A nanobody against a cartilaginous fish C-X-C motif chemokine

The nanobody covers a surface made of loops, strands and a little helix on a C-X-C motif chemokine from Chondrichthyes, where hydrophobic side chains lie among polar and charged ones. All structures and binding effects here are computed, not measured, and may be mistaken.

Target sequence: MDSKLTVTVLALLALYVASTRAASIGSAGGSLRCQCVKTMSEFINPKFMKNIEIVPSGPHCSNAEIIVTLKSTNRVCLDPQAPWVKRIINRVMNGANAEGH

Starting nanobody: QVQLQESGGGLVQPGGSLRLSCAASGFDFRIFPMSWVRQAPGEGREWVSYISSNGDEKYYADSVKGRFTIARDNVKNTLYLLMDSLKSDDTAVYYCARPKQPDEPPDRKGHFSVWGQGTQVTVSS

Modelled complex:
């Protein structure tokens, strides 16, 4: 009886810890509302990009947000509907899968 | 609409001063470096000055160094060229120009993707 309760409690604690770590990992940008006010659709060559952050839609913002940090340190929001942006998103998503091992 | 519109040109005496303005619209001005380029009658385009996106790096052609000052206001989306000690050789149409990409290095050969219509500067007695 106590052994089953002990195993159950440990399983719940493990799920709780995994849940809190997943929530922390899933928190992109630390923003509770949309970070992008305006977006641009004009092409930017990836060689000028330092970092790209993909923030999925959620309770904080109904739109996915594509935020690029340029090598100049400027942050730019990209239009997720622009065809070239979609191609970049696909490369990042595929690259992340390849590296996630 | 990506647009650049110059203003502030005119007729001025030798030794005089002018301030050119370039209003930018339809794009994120703050992430692009900007240049001034001029074209004298019957001549090709001559690069005049460059300013980085944040304004920290400024470069000038030797022909204008010490007399011209480039500046920008990223809140008003406006580029400026302050011209002092004007000479007859400075007579030209002055264009503001934007490169195709943010963070482009200075392009003295004038390979720009966005141009204004230009403003005439005439230095004559």
């Amino acid at each position: 009886m106590d052994s089953k309760l002990t195993v159950t409690v440990l399983a719940l604690l493990a799920l709780y810890v995994a849940s809190t770590r997943a929530a922390s990992i899933g928190s992109a940008g630390g923003s509770l509302r949309c970070q992008c006010v305006k977006t641009m659709s004009e092409f930017i060559n990836p060689k000028f990009m330092k970092n790209i952050e993909i923030v999925p839609s959620g309770p904080h913002c109904s739109n996915a947000e594509i935020i690029v940090t340029l090598k100049s340190t400027n942050r730019v929001c990209l239009d997720p509907q622009a065809p070239w942006v979609k191609r970049i998103i696909n490369r990042v998503m595929n690259g992340a899968n390849a590296e996630g091992h | 609409q990506v647009q650049l519109q110059e203003s502030g040109g005119g007729l001025v005496q030798p030794g005089g001063s002018l301030r050119l303005s370039c209003a930018a619209s339809g794009f994120d001005f703050r992430i692009f470096p900007m240049s001034w380029v001029r074209q004298a009658p019957g001549e090709g385009r001559e690069w005049v000055s460059y300013i980085s996106s944040n304004g920290d790096e400024k470069y000038y052609a030797d022909s204008v160094k010490g007399r011209f000052t480039i500046a920008r206001d990223n809140v008003k989306n406006t580029l400026y060229l302050l011209m002092d000690s004007l000479k007859s050789d400075d007579t030209a149409v002055y264009y503001c120009a934007r490169p195709k990409q943010p963070d482009e290095p200075p392009d003295r050969k004038g390979h720009f993707s966005v141009w204004g219509q230009g403003t005439q500067v005439t230095v004559s007695s």

Numbering runs sequentially along each chain, not by an antibody scheme. Substitutions are always in the nanobody, and the residues they contact belong to the target. Each variant is built on and compared with the template, the best design so far.

1. R30Y replaces a CDR1 arginine that hydrogen-bonds to the backbone of target R75. The variant ranks higher and becomes the template. Y30 keeps that bond and also rests against N74, while nanobody D28 gains a salt bridge to K38. The ring probably helps by adding contact surface.

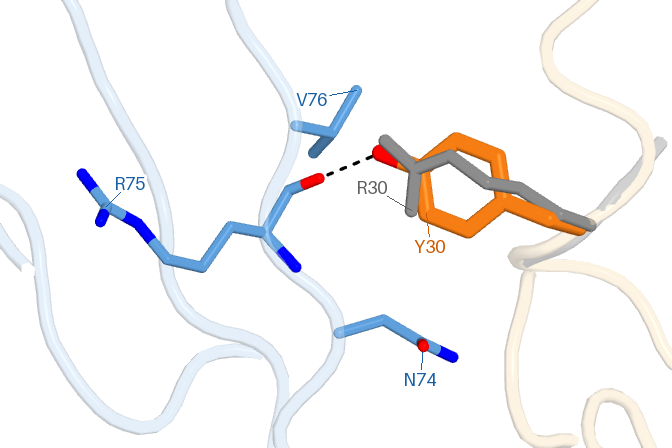
R30Y beside target N74, R75 and V76, with the old side chain gray, the new one orange and target residues blue. These views use one predicted model apiece and draw its polar contacts as dashes; the discussion ignores those that don't recur across predictions.

2. I31L and P102V alter CDR1's contact with M40, L70, N74 and V76 and CDR3's contact with I44 and L70. The pair ranks lower, and the nanobody cannot be placed reliably. Both replacements are hydrophobic, so side-chain shape or proline's rigidity may matter too.

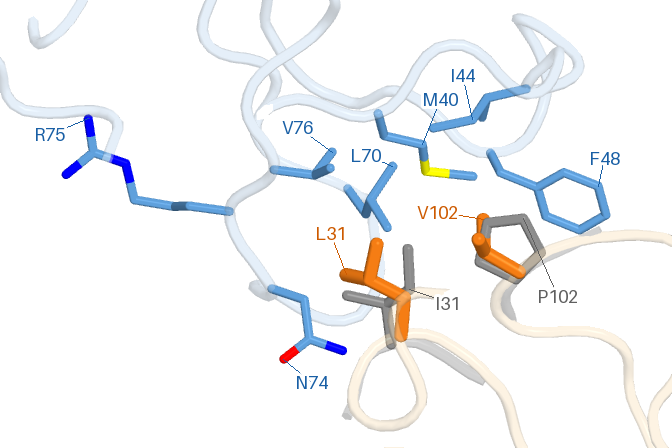
I31L and P102V, with target residues including M40, I44, L70 and V76.

3. E104R reverses the charge of a CDR3 residue lying against target F48. It is predicted to be strongly deleterious. No trustworthy pose emerges, and the glutamate had no salt bridge to lose, so the contacts do not explain so large a drop.

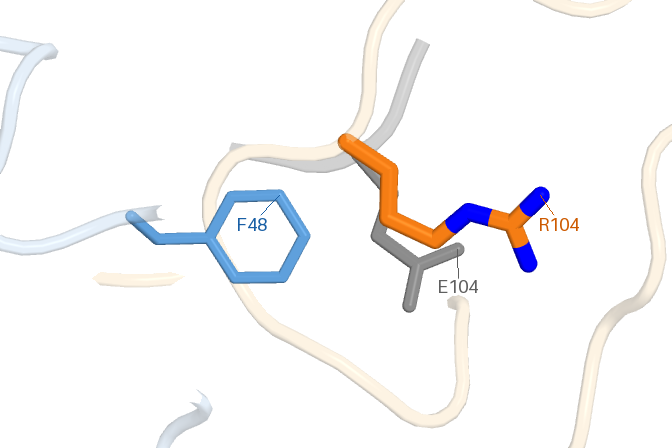
E104R next to target F48.

4. Y30N removes the ring beside N74 and R75, while D103W replaces a CDR3 aspartate that hydrogen-bonds to the side chain and backbone of S72. The variant ranks far lower, with its docking uncertain. Lost packing or a bulky indole at a polar site could be responsible.

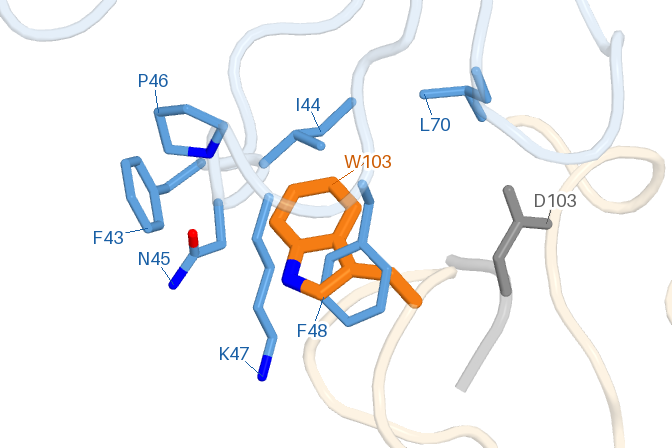
D103W laid onto the template's pose, with target residues including N45, K47, F48 and L70.

5. Y30A trims the tyrosine that contacts N74 and the R75 backbone to a methyl group. This ranks lower. There is no dependable structure to inspect, but the result suggests that the tyrosine side chain itself contributes.

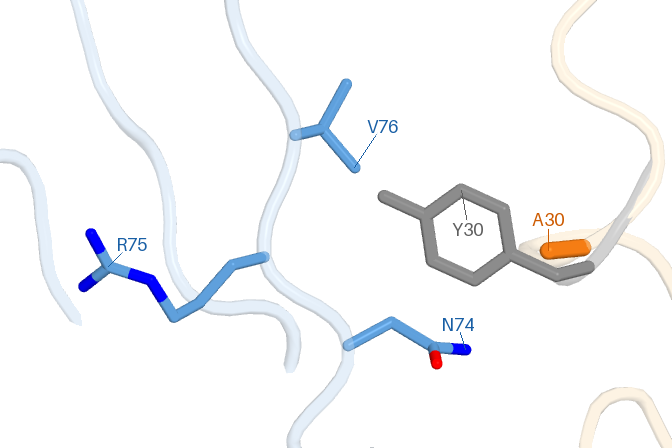
Y30A near target N74, R75 and V76.

6. I31V shortens the isoleucine touching M40, L70, N74 and V76. Q101N shortens a CDR3 glutamine that hydrogen-bonds to the F43 and N45 backbone and lies against I44, N45 and F48. Together they are predicted to be strongly deleterious. The pose is unresolved; shorter side chains may fail to reach their partners.

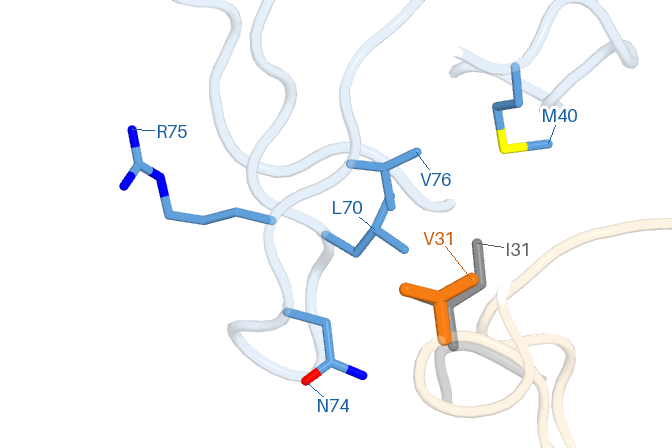
I31V among target M40, L70, N74, R75 and V76.

7. Y30V replaces the ring against N74, and I31R puts a charge where isoleucine meets M40, L70, N74 and V76. The combination ranks far lower and yields no credible complex. Burying arginine among nonpolar residues is probably costly, though the loss of tyrosine may contribute.

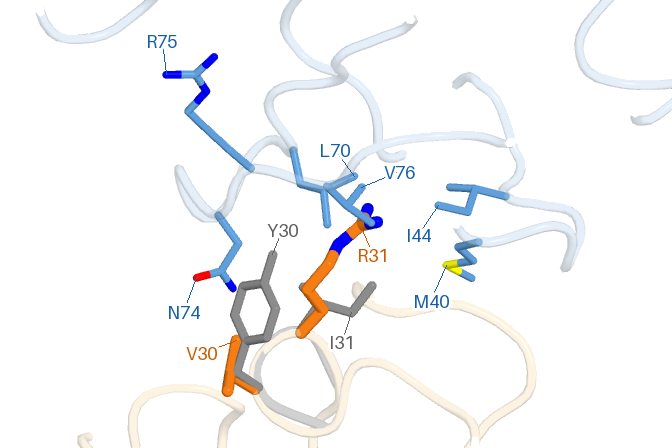
Y30V and I31R laid onto the template's pose, near target M40, L70, N74 and V76.

8. D28W and Q101W put tryptophans in place of the salt bridge to K38 and the hydrogen bonds to F43 and N45. The predicted effect is strongly deleterious, and the binding mode is unclear. An indole cannot reproduce glutamine's donor and acceptor pairing, but either substitution could be at fault.

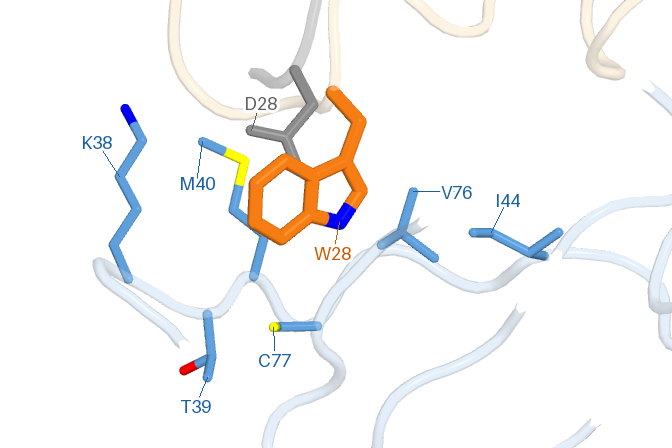
D28W, with target residues including K38, T39, M40 and V76.

9. I31A and P102S change the residues that share target L70 and between them also cover M40, I44, N74 and V76. This variant ranks far lower, without a reliable placement. Smaller or more polar side chains plausibly leave this largely hydrophobic patch poorly covered.

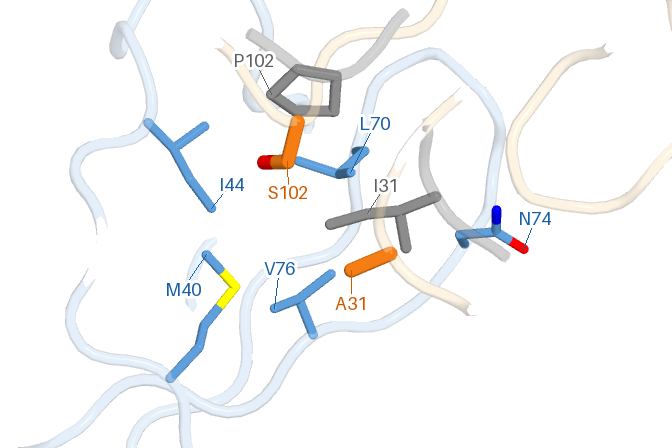
I31A and P102S facing target M40, I44, L70, N74 and V76.

10. H111N changes a CDR3 residue with no consistent target contact. It is predicted to be neutral and is not kept. Asparagine makes no lasting contact either, which probably explains the indifference.

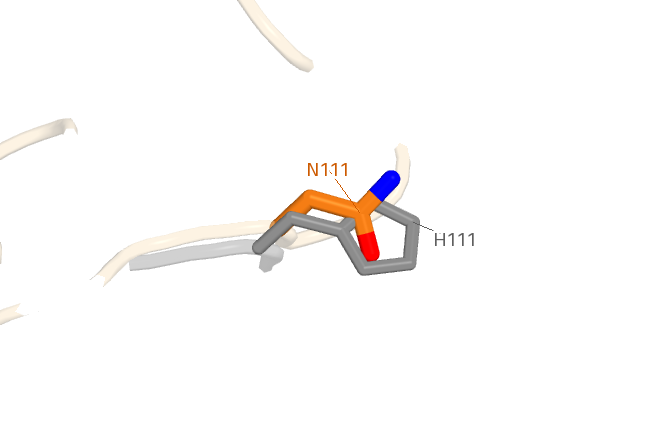
H111N, with no target residue close enough to show.

11. D28F replaces the CDR1 aspartate paired with K38, and F112Y adds a hydroxyl to a CDR3 residue with no regular target partner. The variant ranks far higher, and both substitutions join Y30 in the template. F28 lies against K38, T39 and V76, while Y112 stays unengaged. Burying a ring may be worth more than the salt bridge, although neither substitution is tested alone.

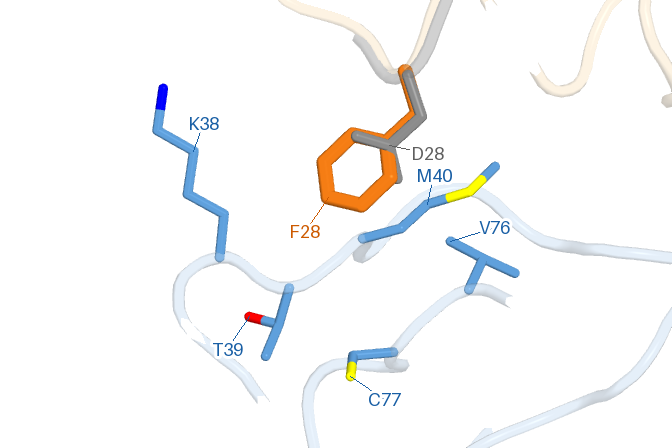
D28F beside target K38, T39, M40, V76 and C77.

12. F28S removes the ring from K38, T39 and V76, and K100L changes a CDR3 lysine that has no stable contact. The pair ranks lower. S28 only grazes M40 and V76, and L100 finds no partner. Lost aromatic packing is the likelier cause, but leucine could also affect the loop.

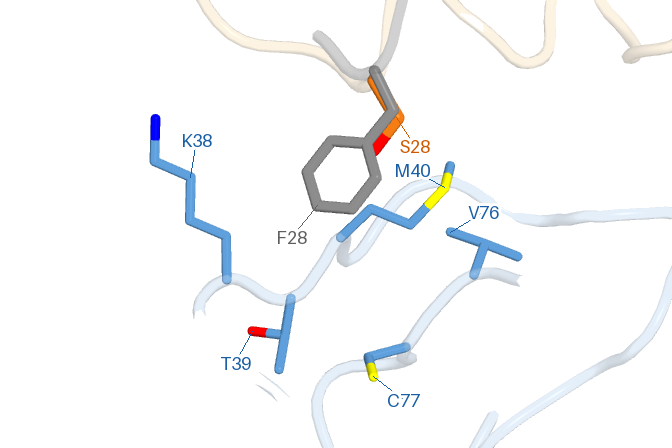
F28S near target K38, T39, M40, V76 and C77.

13. K109Q and H111N place amides at CDR3 positions that lack persistent target contacts. The ranking is essentially unchanged, and the template stays. Neither new residue engages the target, suggesting that these positions matter little to the interface.

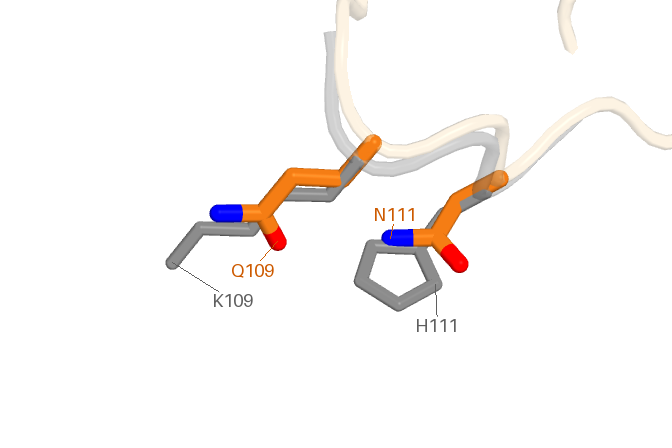
K109Q and H111N, with no target residue near enough to draw.

14. F28D restores aspartate where the ring meets K38, T39 and V76, and I31N puts an amide against M40, L70, N74 and V76. The result is predicted to be strongly deleterious, with no well-defined pose. Polar groups probably pay to shed water here and gain little in return.

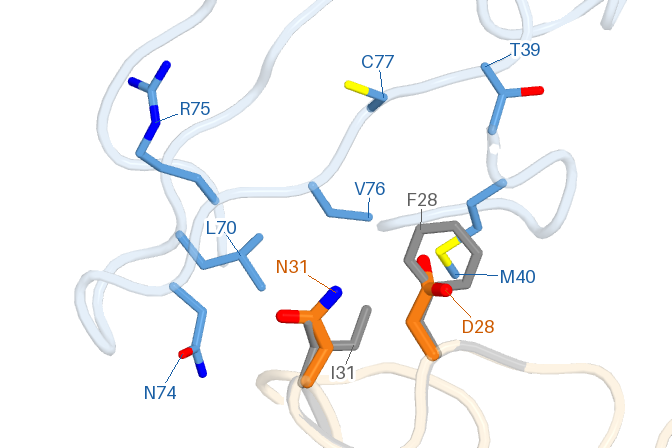
F28D and I31N laid onto the template's pose, near target T39, M40, L70 and V76.

15. P99A replaces a CDR3 proline that makes no sustained target contact. The prediction is neutral, so proline stays. A99 is likewise unengaged, and nanobody I31 loses its contact with N74, which appears dispensable on its own.

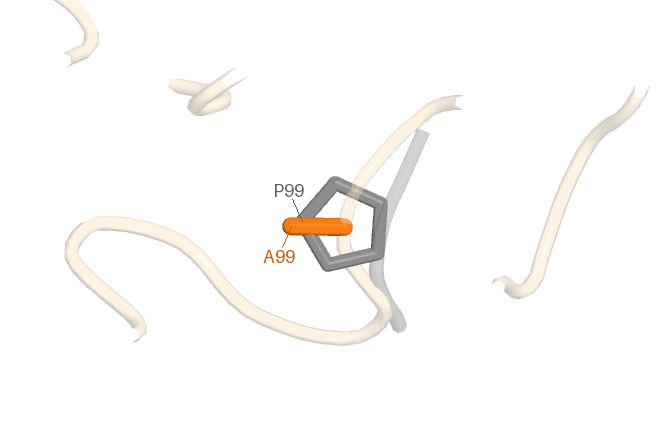
P99A, with no target residue within drawing range.

16. I31V, now alone, takes one carbon from the side chain touching M40, L70, N74 and V76. It ranks lower. Valine keeps L70 and N74 but loses M40 and V76, suggesting that isoleucine's extra reach is needed to span the patch.

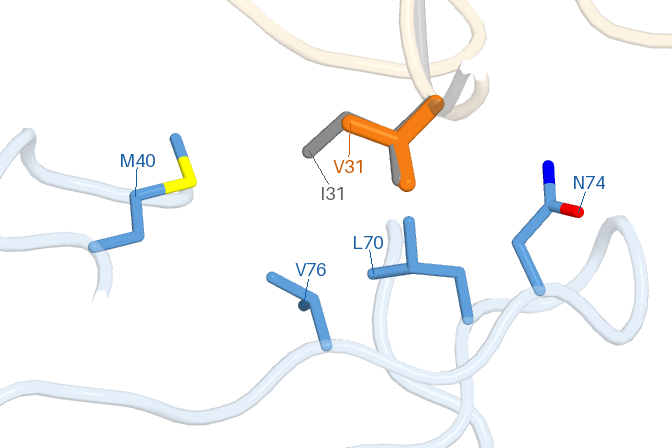
I31V facing target M40, L70, N74 and V76.

17. R98H replaces the CDR3 arginine that forms a salt bridge with E42. The substitution is predicted to be deleterious. Histidine holds no target contact, nanobody I31 loses N74, and nanobody F32 loses M40. Being shorter and mostly uncharged, histidine probably cannot pair with E42, and the interface may loosen as a result.

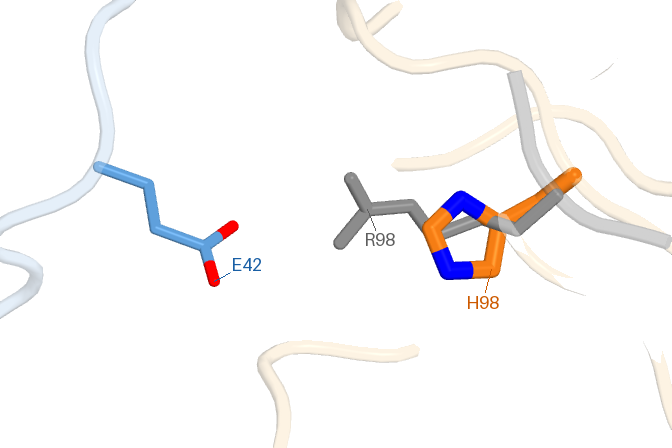
R98H opposite target E42.

18. S53Y enlarges a CDR2 serine hydrogen-bonded to N74, and Q101V removes the amide that contacts F43, I44, N45 and F48. The variant ranks far lower, and its position on the target is uncertain. Valine's side chain cannot hydrogen-bond and tyrosine may crowd N74, but their effects cannot be separated.

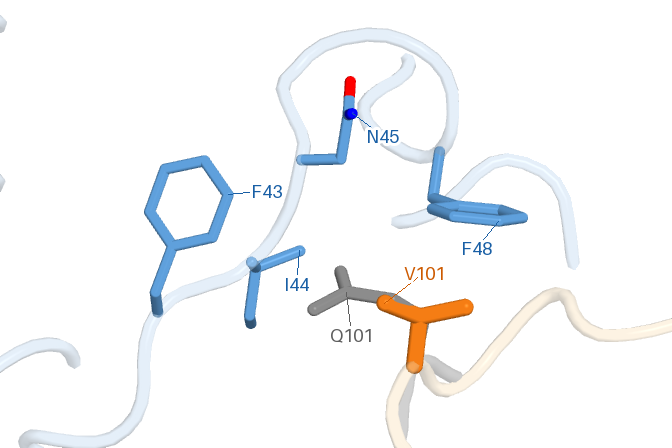
Q101V laid onto the template's pose, with target F43, I44, N45 and F48.

19. F28S and Q101S put serines in place of the ring against K38, T39 and V76 and the glutamine bonded to F43 and N45. Together they rank far lower and give no convincing complex. The drop exceeds that of variant 12, which also carries F28S, hinting that serine is too short to replace Q101.

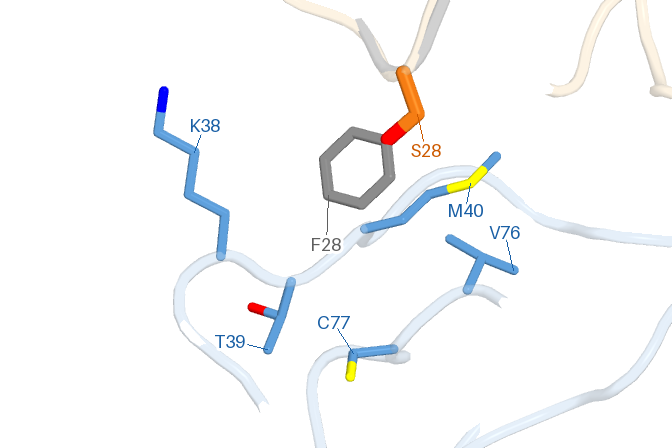
F28S laid onto the template's pose, with target K38, T39, M40, V76 and C77.

The best design overall is variant 11, carrying D28F, R30Y and F112Y. It ranks far higher than the start, and its interface is predicted with moderate confidence.

Final nanobody: QVQLQESGGGLVQPGGSLRLSCAASGFFFYIFPMSWVRQAPGEGREWVSYISSNGDEKYYADSVKGRFTIARDNVKNTLYLLMDSLKSDDTAVYYCARPKQPDEPPDRKGHYSVWGQGTQVTVSS

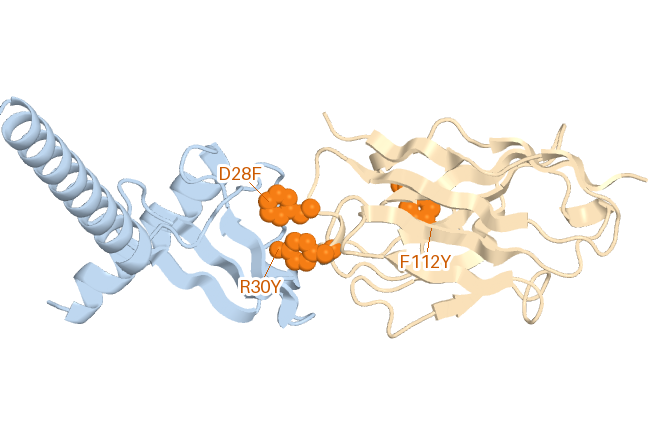
The final complex, with the target pale blue, the nanobody pale orange and side chains that differ from the start as orange spheres.

The predictions favor an aromatic and hydrophobic CDR1: F28 against target K38, T39 and V76, Y30 beside N74 and R75, and I31 spanning M40, L70 and V76. Single substitutions support Y30 and I31, whereas F28 is only tested alongside other changes and arrives with Y112.

In CDR3, they favor a long, positive R98 for target E42, and glutamate over arginine at 104 beside F48. They also favor keeping the Q101 amide at the F43 and N45 backbone, P102 against I44 and L70, D103 at S72 and the small S53 of CDR2 at N74, although that evidence comes entirely from paired substitutions. Nanobody positions 99, 109 and 111 tolerate the changes tried, without gain. The changes to avoid are shrinking the side chains at 28, 30 and 31, making 28 or 31 polar, and trading the hydrogen-bonding residues for shorter, bulkier or nonpolar ones.